A glutamate stood out at this site on glutathione S-transferase: it lay in a target loop, where lysines and hydrogen-bonding groups of the starting nanobody converged on it. All structures and outcomes described here were predicted by computation, not observed in experiments.

Target sequence: MHTLFYSPAACSLAPHIVLEEIGKPFGLELVRAGVDTVKPDWFARNPKGRVPALTGVPGSIGGGPDLLTECNAIMIYLARTNPEVGLVPADPAREARMIEWMNWLAASFHAAAYASVRRPGRFLDDPALHPQLQEKGMRTVKEHCALIDRILADGRDWAVPGGYTLADPYLFTFYVFLYRFEGFDRSPYPAWTAHAAKVLERPAVRRALAQEGIAMDLPA

Starting nanobody: QVQLQESGGGLVQAGGSLRLSCTTSGFTYGNPVKSWFRQAPGEEREFVGAIGPLNIILDYADSVKGRFTISRDNAKNTFYLQMNSLKTEDTAVYYCAKGKKDGLDTAESAMGYWGQGTQVTVSS

Predicted starting complex, target first:
């Protein structure tokens, strides 16, 4: 049985949804971002000091327990060990488009744009420079939101046309990230909002949100 | 330049209800914890309750559980404290507060922005 270490409404929501889509028993352990993640006992478990992390995956990187880290690695592992759920397309081209979404979201959106706004100290030591970095970062976040919206607006059923894949709960998780910006205007992104509403209709998604204590209202 | 403004205080009979509002202004790049504290005359300021992003209820003080509810309206940049079944010991100045940083820390020392307070008086 795997245990997922998570923080509410963080990137760990994506693999949490995947575990619920699979529907097998799993453990869930809260590691609060900015509170628990900065403590020595967490670094002893995960030297990267972050969530998500998944237990029970052999071959750990560096001297820790059998702990798998990185959101996309965790989701791909879970989907590949439960192929009957169908979260990874069998067609190689559709699989490549799923991975394209997942890589771009992790690198360009999360680690670069989003982090420059939310974690400016990762980029610049001098706090006097943080407002300039954050202002630029927010423009980049909005550019990425607009791109997601344009892609989703072409009549497709899911992020990768033809079926629900790992890209969909990950995109939904990034939609949830917009709520992490107080007063963020989501009205320019109606296609992304419609996609998020469609993902939210899934019972697995509703269960994951309830387990994290999230009461999410979609924009009108 | 972040500002918080309470409203809705006043005099109420024991057993009654009152709803406090806290309107926030000024831009932040996060969505830190929003919380209510109160201070009775001659006492230390005490925690009442807190709400996180996406309406995650983080905690309530034992003395108010089941009687008080925190909620928020993101469109209005406002969060609320609904106070039901009020008791004379609920008499205090009520303060709204907002965390210094994004996160889930509800400690008083984690709050970076405070309203000026609104008086709630519960008469017997």
């Amino acid at each position: 049985m795997h245990t997922l270490f998570y923080s509410p409404a963080a990137c760990s929501l994506a693999p949490h949804i995947v575990l619920e889509e699979i529907g097998k028993p799993f453990g869930l352990e809260l590691v609060r971002a900015g509170v628990d993640t900065v403590k020595p006992d967490w670094f002893a478990r995960n030297p990267k000091g972050r969530v998500p992390a998944l237990t029970g995956v052999p071959g750990s990187i560096g001297g820790g327990p059998d702990l798998l880290t990185e959101c996309n690695a965790i989701m791909i592992y879970l989907a590949r060990t439960n192929p009957e759920v169908g979260l990874v397309p069998a067609d190689p081209a559709r699989e490549a488009r799923m991975i394209e979404w997942m890589n771009w979201l992790a690198a360009s959106f999360h680690a670069a744009a989003y982090a420059s706004v939310r974690r400016p100290g990762r980029f610049l030591d001098d706090p006097a420079l943080h407002p300039q970095l954050q202002e630029k970062g927010m423009r980049t976040v909005k550019e990425h939101c607009a791109l997601i919206d344009r892609i989703l607006a072409d009549g497709r059923d899911w992020a990768v046309p033809g079926g629900y894949t790992l890209a969909d709960p990950y995109l939904f998780t990034f939609y949830v990230f917009l709520y992490r910006f107080e007063g963020f205007d989501r009205s320019p992104y109606p296609a992304w909002t419609a996609h998020a509403a469609k993902v939210l209709e899934r019972p697995a998604v509703r269960r994951a949100l309830a387990q994290e204590g999230i009461a999410m209202d979609l924009p009108a | 330049q972040v500002q918080l403004q309470e409203s809705g205080g006043g005099l109420v009979q024991a057993g009654g209800s009152l709803r406090l509002s806290c309107t926030t202004s000024g831009f932040t790049y996060g969505n830190p914890v929003k919380s209510w504290f109160r201070q009775a005359p001659g006492e230390e300021r005490e925690f009442v309750g807190a709400i996180g992003p996406l309406n995650i209820i983080l905690d309530y003080a034992d003395s108010v559980k089941g009687r008080f509810t925190i909620s928020r309206d993101n469109a209005k940049n406002t969060f609320y404290l609904q106070m039901n079944s009020l008791k004379t010991e609920d008499t205090a100045v009520y303060y709204c507060a907002k965390g210094k940083k994004d996160g889930l820390d509800t400690a008083e020392s984690a709050m970076g922005y405070w309203g000026q307070g609104t008086q709630v008086t519960v008469s017997s």

Numbering ran sequentially along each chain, not by an antibody scheme. The glutamate, Glu182, formed salt bridges with binder Lys34 and Lys98 and hydrogen bonds with Thr28 and Gly30. Each mutant was built on, and compared with, the best design so far, called the reference.

## Mutant 1: CDR1 and CDR3

The pair p.Asn31Arg/p.Asp102Trp scored far below the starting design. Binder Asn31 had hydrogen-bonded to the target backbone at Tyr179 and Arg180, and Asp102 had paired with target Arg118. The mutant could not be placed reliably, leaving its contacts unknown. Adding positive charge and removing an acid near target arginines was plausibly unfavorable, but neither substitution was tested alone.

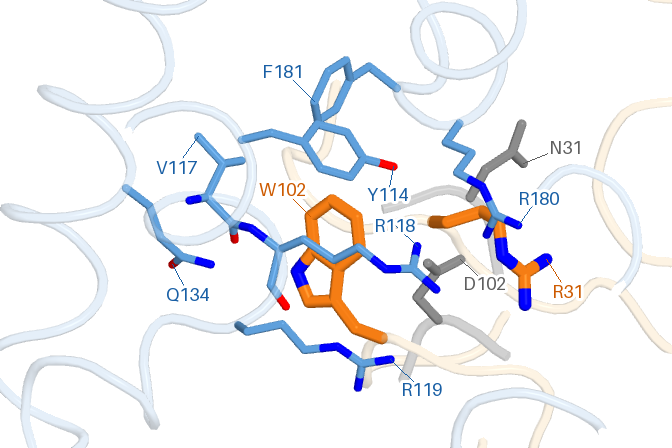
Binder p.Asn31Arg/p.Asp102Trp, with old side chains in gray, new ones in orange, and target residues including Arg118, Arg119 and Arg180 in blue. Only one of the repeated predictions is pictured each time, with dashes for its possible hydrogen bonds; the text follows the consensus of the predictions, so the two can differ.

## Mutant 2: position 103

In CDR3, p.Gly103Ser was predicted to strengthen binding and was carried forward. Glycine had only grazed target Ala33, whereas serine rested against Gly34. A small side chain apparently improved the fit to this target loop, and may also have made CDR3 less flexible.

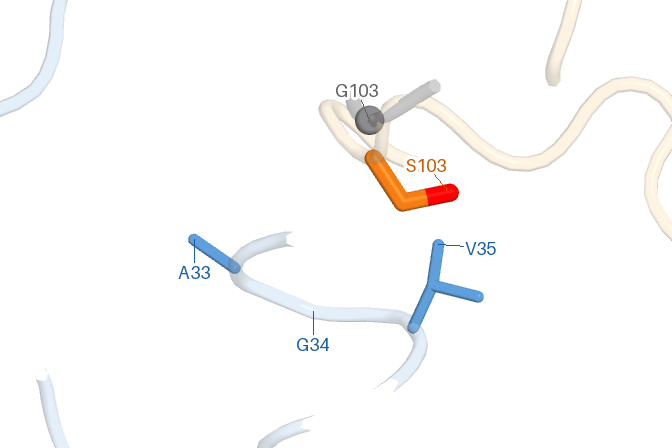
Binder p.Gly103Ser beside target Ala33, Gly34 and Val35.

## Mutant 3: paired aspartates

The combination p.Asn31Asp/p.Leu54Asp ranked far worse than the reference. Binder Leu54, in CDR2, had nestled among target Tyr179, Ile214 and Met216, with a main-chain hydrogen bond to Ala215. No dependable binding geometry emerged for the mutant. A carboxylate would be costly to bury in that hydrophobic patch, and one at binder position 31 could repel target Glu182; either might have contributed.

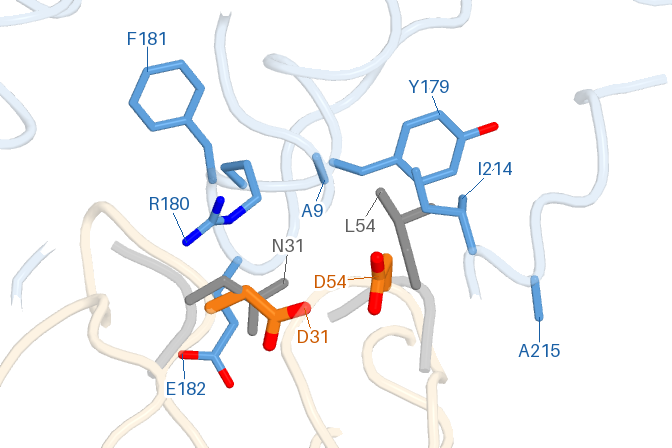
Binder p.Asn31Asp/p.Leu54Asp laid onto the earlier pose, near target Tyr179, Arg180, Glu182 and Ile214.

## Mutant 4: positions 52 and 99

Together, p.Gly52Leu/p.Gly99Ala were predicted to stabilize the complex, and both entered the reference. Neither position, in CDR2 and CDR3 respectively, touched the target consistently before or after, so contacts did not explain the gain. Replacing glycines may have steadied the binder's loops.

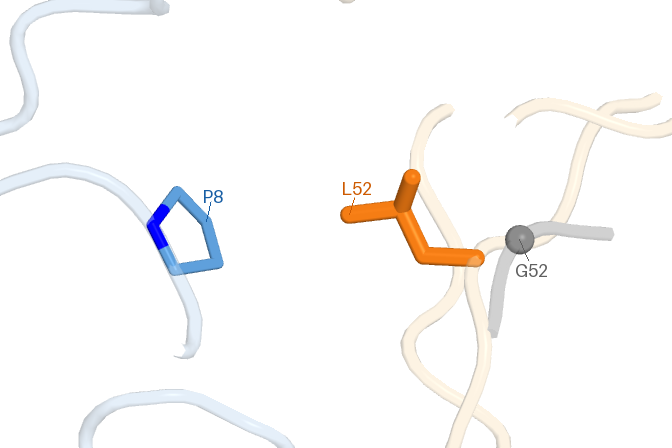
Binder p.Gly52Leu with target Pro8.

## Mutant 5: neighbors in CDR3

The substitutions p.Ser103Gly/p.Leu104Glu were predicted to be strongly deleterious. Binder position 103 lost its contact with target Gly34. Glu104 lay against target Arg32, as leucine had, and added a salt bridge to it, but the main-chain hydrogen bond to Ala33 disappeared. The new ion pair evidently did not offset the losses, although the two substitutions' shares could not be separated.

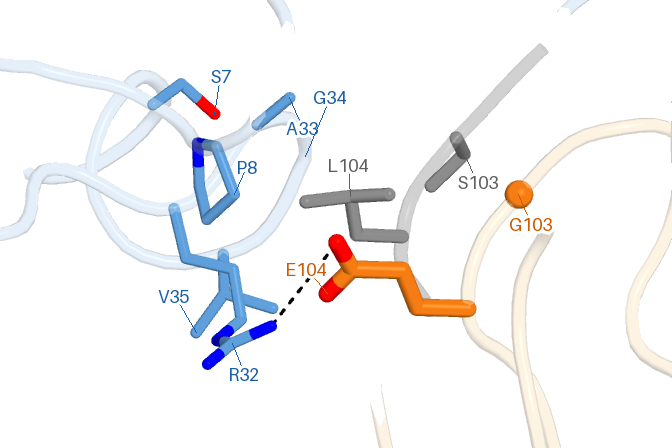
Binder p.Ser103Gly/p.Leu104Glu alongside target Arg32, Ala33 and Gly34.

## Mutant 6: position 53

With p.Pro53Val, the design scored above the reference and replaced it. In CDR2, Pro53 had by then only brushed target Tyr179 and Arg180, while valine settled against Arg180. Arginine offers a stretch of hydrocarbon below its charged tip, which probably suited a branched nonpolar neighbor.

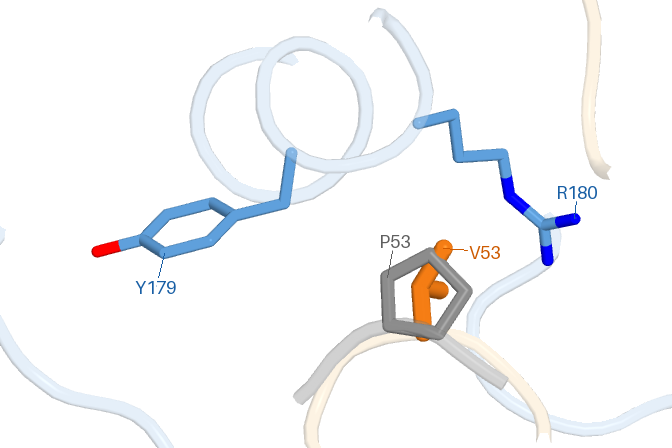
Binder p.Pro53Val next to target Tyr179 and Arg180.

## Mutant 7: the CDR1 tyrosine

Removing a hydroxyl through p.Tyr29Phe was predicted to be neutral, and tyrosine stayed. Both rings lay on the target's helical residues Val117, Gln134 and Met138, and phenylalanine also reached Glu135. The ring therefore seemed sufficient for this contact, with little owed to the hydroxyl.

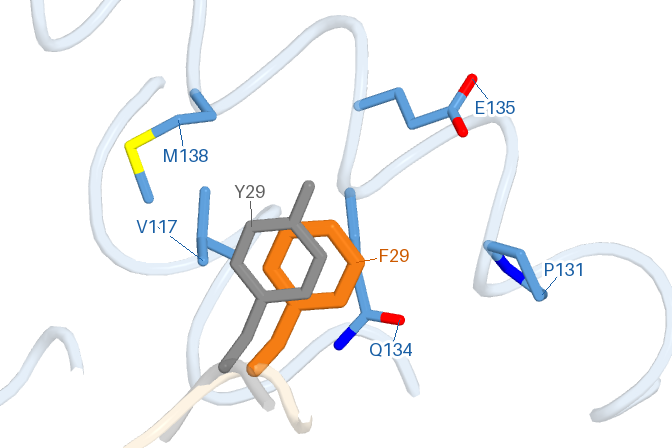
Binder p.Tyr29Phe among target Val117, Gln134, Glu135 and Met138.

## Mutant 8: positions 53 and 101

The double mutant p.Val53Pro/p.Lys101Glu scored far below the reference. Proline gave up valine's contact with target Arg180 and merely skimmed Tyr179, consistent with the earlier preference for valine. Binder position 101, in CDR3, had no persistent target partner with either charge, so contacts could not account for any cost of that reversal.

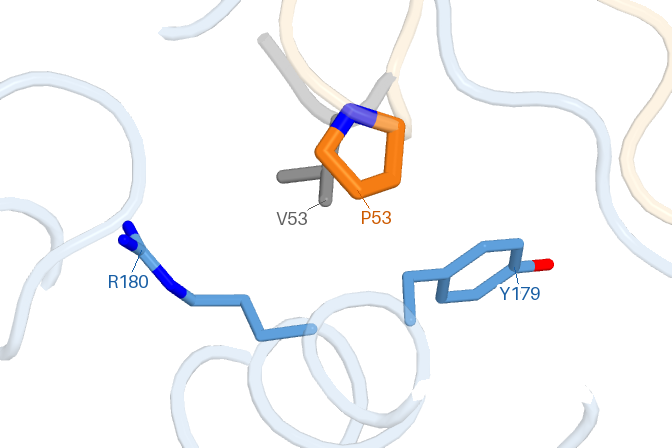
Binder p.Val53Pro with target Tyr179 and Arg180.

## Mutant 9: threonine at 54

On its own, p.Leu54Thr was predicted to weaken binding greatly. Threonine made only glancing contact with target Tyr179, losing Ile214, Met216 and the hydrogen bond to Ala215. Farther away, binder Asp102 exchanged its salt bridge to target Arg119 for a backbone hydrogen bond and leaned on Arg118. Threonine was probably too short and polar for the patch that leucine had filled.

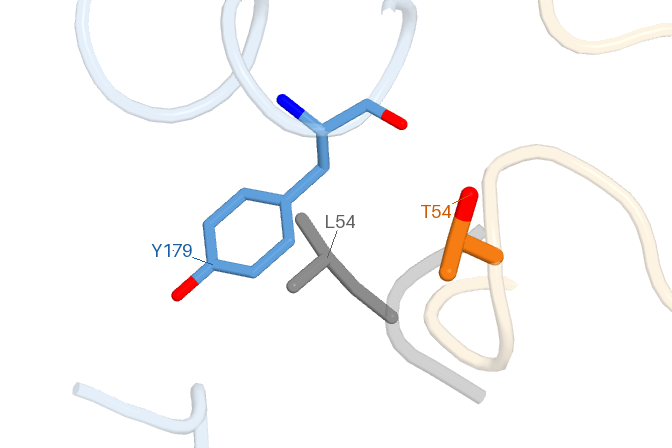
Binder p.Leu54Thr near target Tyr179, with the old binder laid onto the new pose.

## Mutant 10: neighbors in CDR2

Restoring two starting residues, p.Leu52Gly/p.Val53Pro, ranked worse. The faint contact of binder Leu52 with target Pro8 vanished, although proline this time stayed against Arg180. Binder Gly30 gained a main-chain hydrogen bond to target Glu182, while Asp102 moved against target Arg118 and lost its salt bridge to Arg119. The modest local changes suggested an effect on loop shape, without establishing what Leu52 contributed alone.

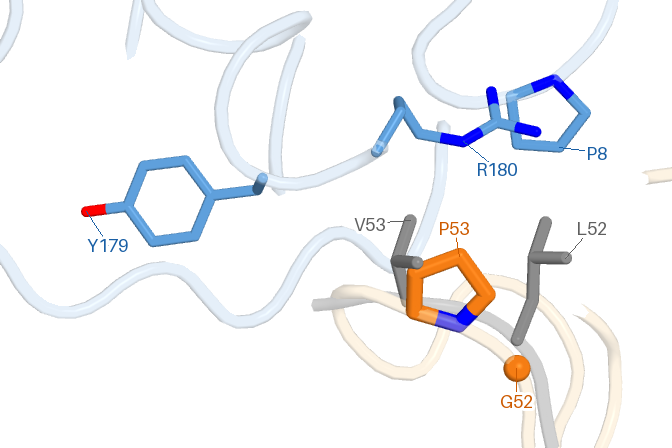
Binder p.Leu52Gly/p.Val53Pro with target Pro8, Tyr179 and Arg180.

## Mutant 11: position 55

The CDR2 substitution p.Asn55Arg was predicted to destabilize the complex severely. Asparagine had scarcely reached target Gly213 and Ala215, whereas arginine lay against Ala215 and formed a salt bridge with Asp217. Binder Asp102 also gained contacts with target Arg118 and Arg119. These additions left the decline unexplained, though ordering and desolvating a long, charged side chain may have been costly.

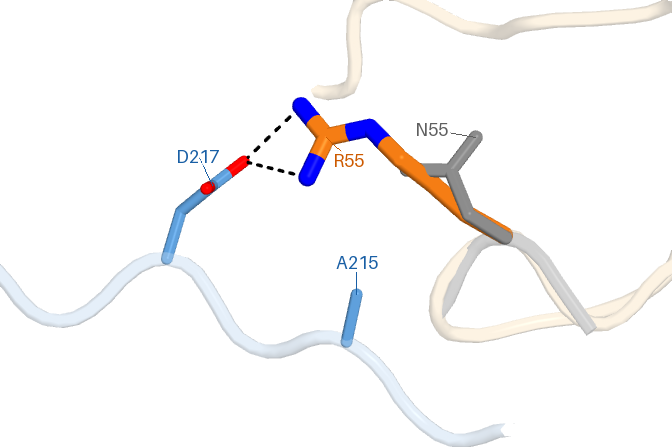
Binder p.Asn55Arg beside target Ala215 and Asp217.

## Mutant 12: asparagine at 54

The p.Leu54Asn mutant ranked far worse. Asparagine traded leucine's contacts for hydrogen bonds to the target backbone at Tyr179 and Phe181. Binder Ile56 left target Pro8 for Tyr179, Ala215 and Met216, and binder Leu104 lost its hold on Arg32 and Ala33. A polar residue of similar size thus appeared to shift the interface, with Ile56 covering the vacated patch at the expense of CDR3.

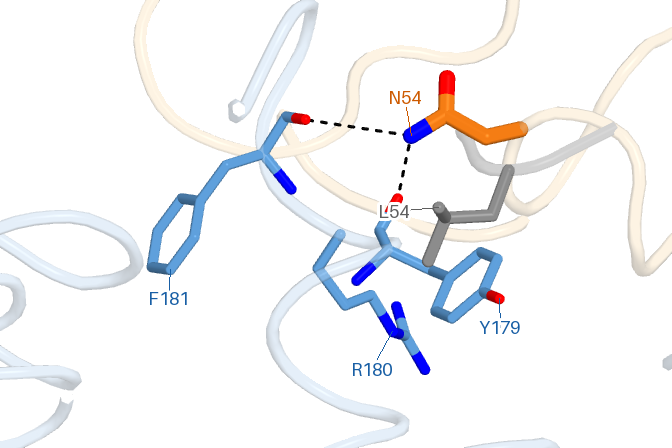
Binder p.Leu54Asn near target Tyr179, Arg180 and Phe181, with the old binder laid onto the new pose.

## Mutant 13: valine at 54

Shortening the side chain through p.Leu54Val scored far below the reference. Valine kept the contacts with target Tyr179 and Ile214 and the hydrogen bond to Ala215, but no longer reached Met216. Nonpolar character alone was apparently insufficient, and leucine's length and shape seemed to matter too.

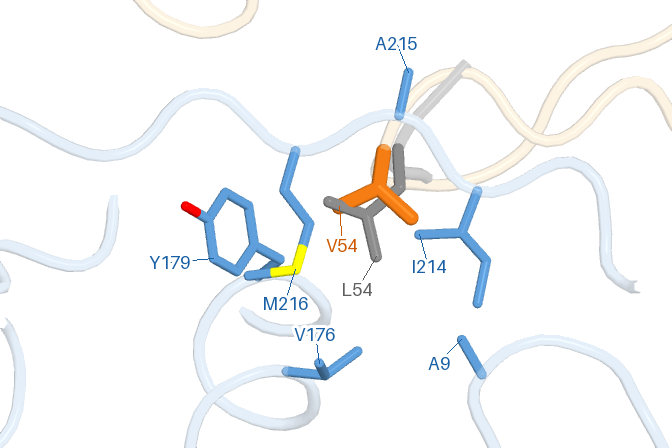
Binder p.Leu54Val among target Tyr179, Ile214, Ala215 and Met216.

## Mutant 14: valine at 104

In CDR3, p.Leu104Val was predicted to be highly deleterious. Valine still met target Arg32 and also touched Val35, but the main-chain hydrogen bond to Ala33 was lost, as it had been in the glutamate mutant. Leucine may have positioned the backbone for that bond better than either replacement.

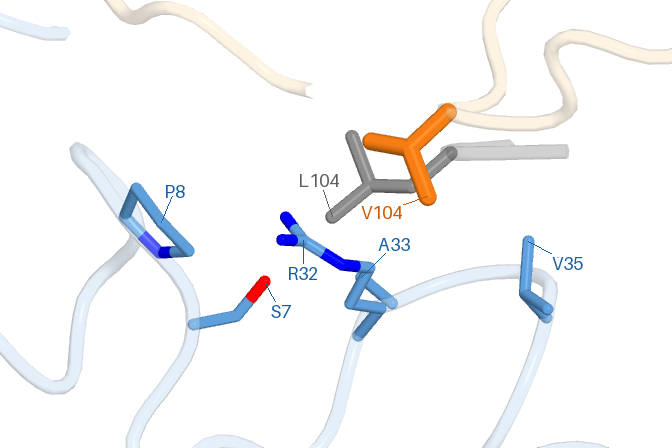
Binder p.Leu104Val beside target Arg32, Ala33 and Val35.

## What the site favored

The best design was mutant 6, which carried p.Gly52Leu/p.Pro53Val/p.Gly99Ala/p.Gly103Ser. It ranked far better than the starting nanobody, and its interface was modelled with confidence.

Final nanobody: QVQLQESGGGLVQAGGSLRLSCTTSGFTYGNPVKSWFRQAPGEEREFVGAILVLNIILDYADSVKGRFTISRDNAKNTFYLQMNSLKTEDTAVYYCAKAKKDSLDTAESAMGYWGQGTQVTVSS

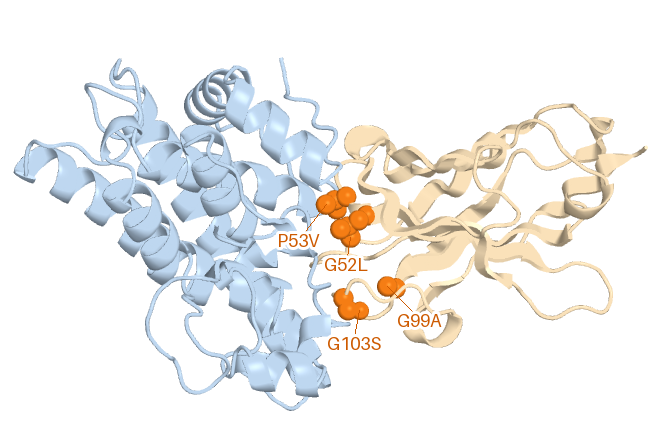
The whole final complex, with the target in pale blue, the binder in pale orange, and side chains that differ from the start as orange spheres.

The predictions most clearly favored leucine at binder position 54, spanning target Tyr179, Ile214 and Met216, and leucine at 104, against target Arg32, each accompanied by a main-chain hydrogen bond. They preferred valine to proline at 53 and serine to glycine at 103, accepted either tyrosine or phenylalanine at 29, and supported Leu52 and Ala99 as a pair. Complementary charges persisted, with binder Lys34 and Lys98 on target Glu182 and binder Asp102 on target Arg118 and Arg119, although none was tested alone.

The predictions disfavored shorter or polar residues at 54, valine at 104 and arginine at 55, as well as the double mutants that altered charge at 31, 101, 102 or 104. Overall, they favored keeping both leucines and refining the nearby loop residues over adding salt bridges.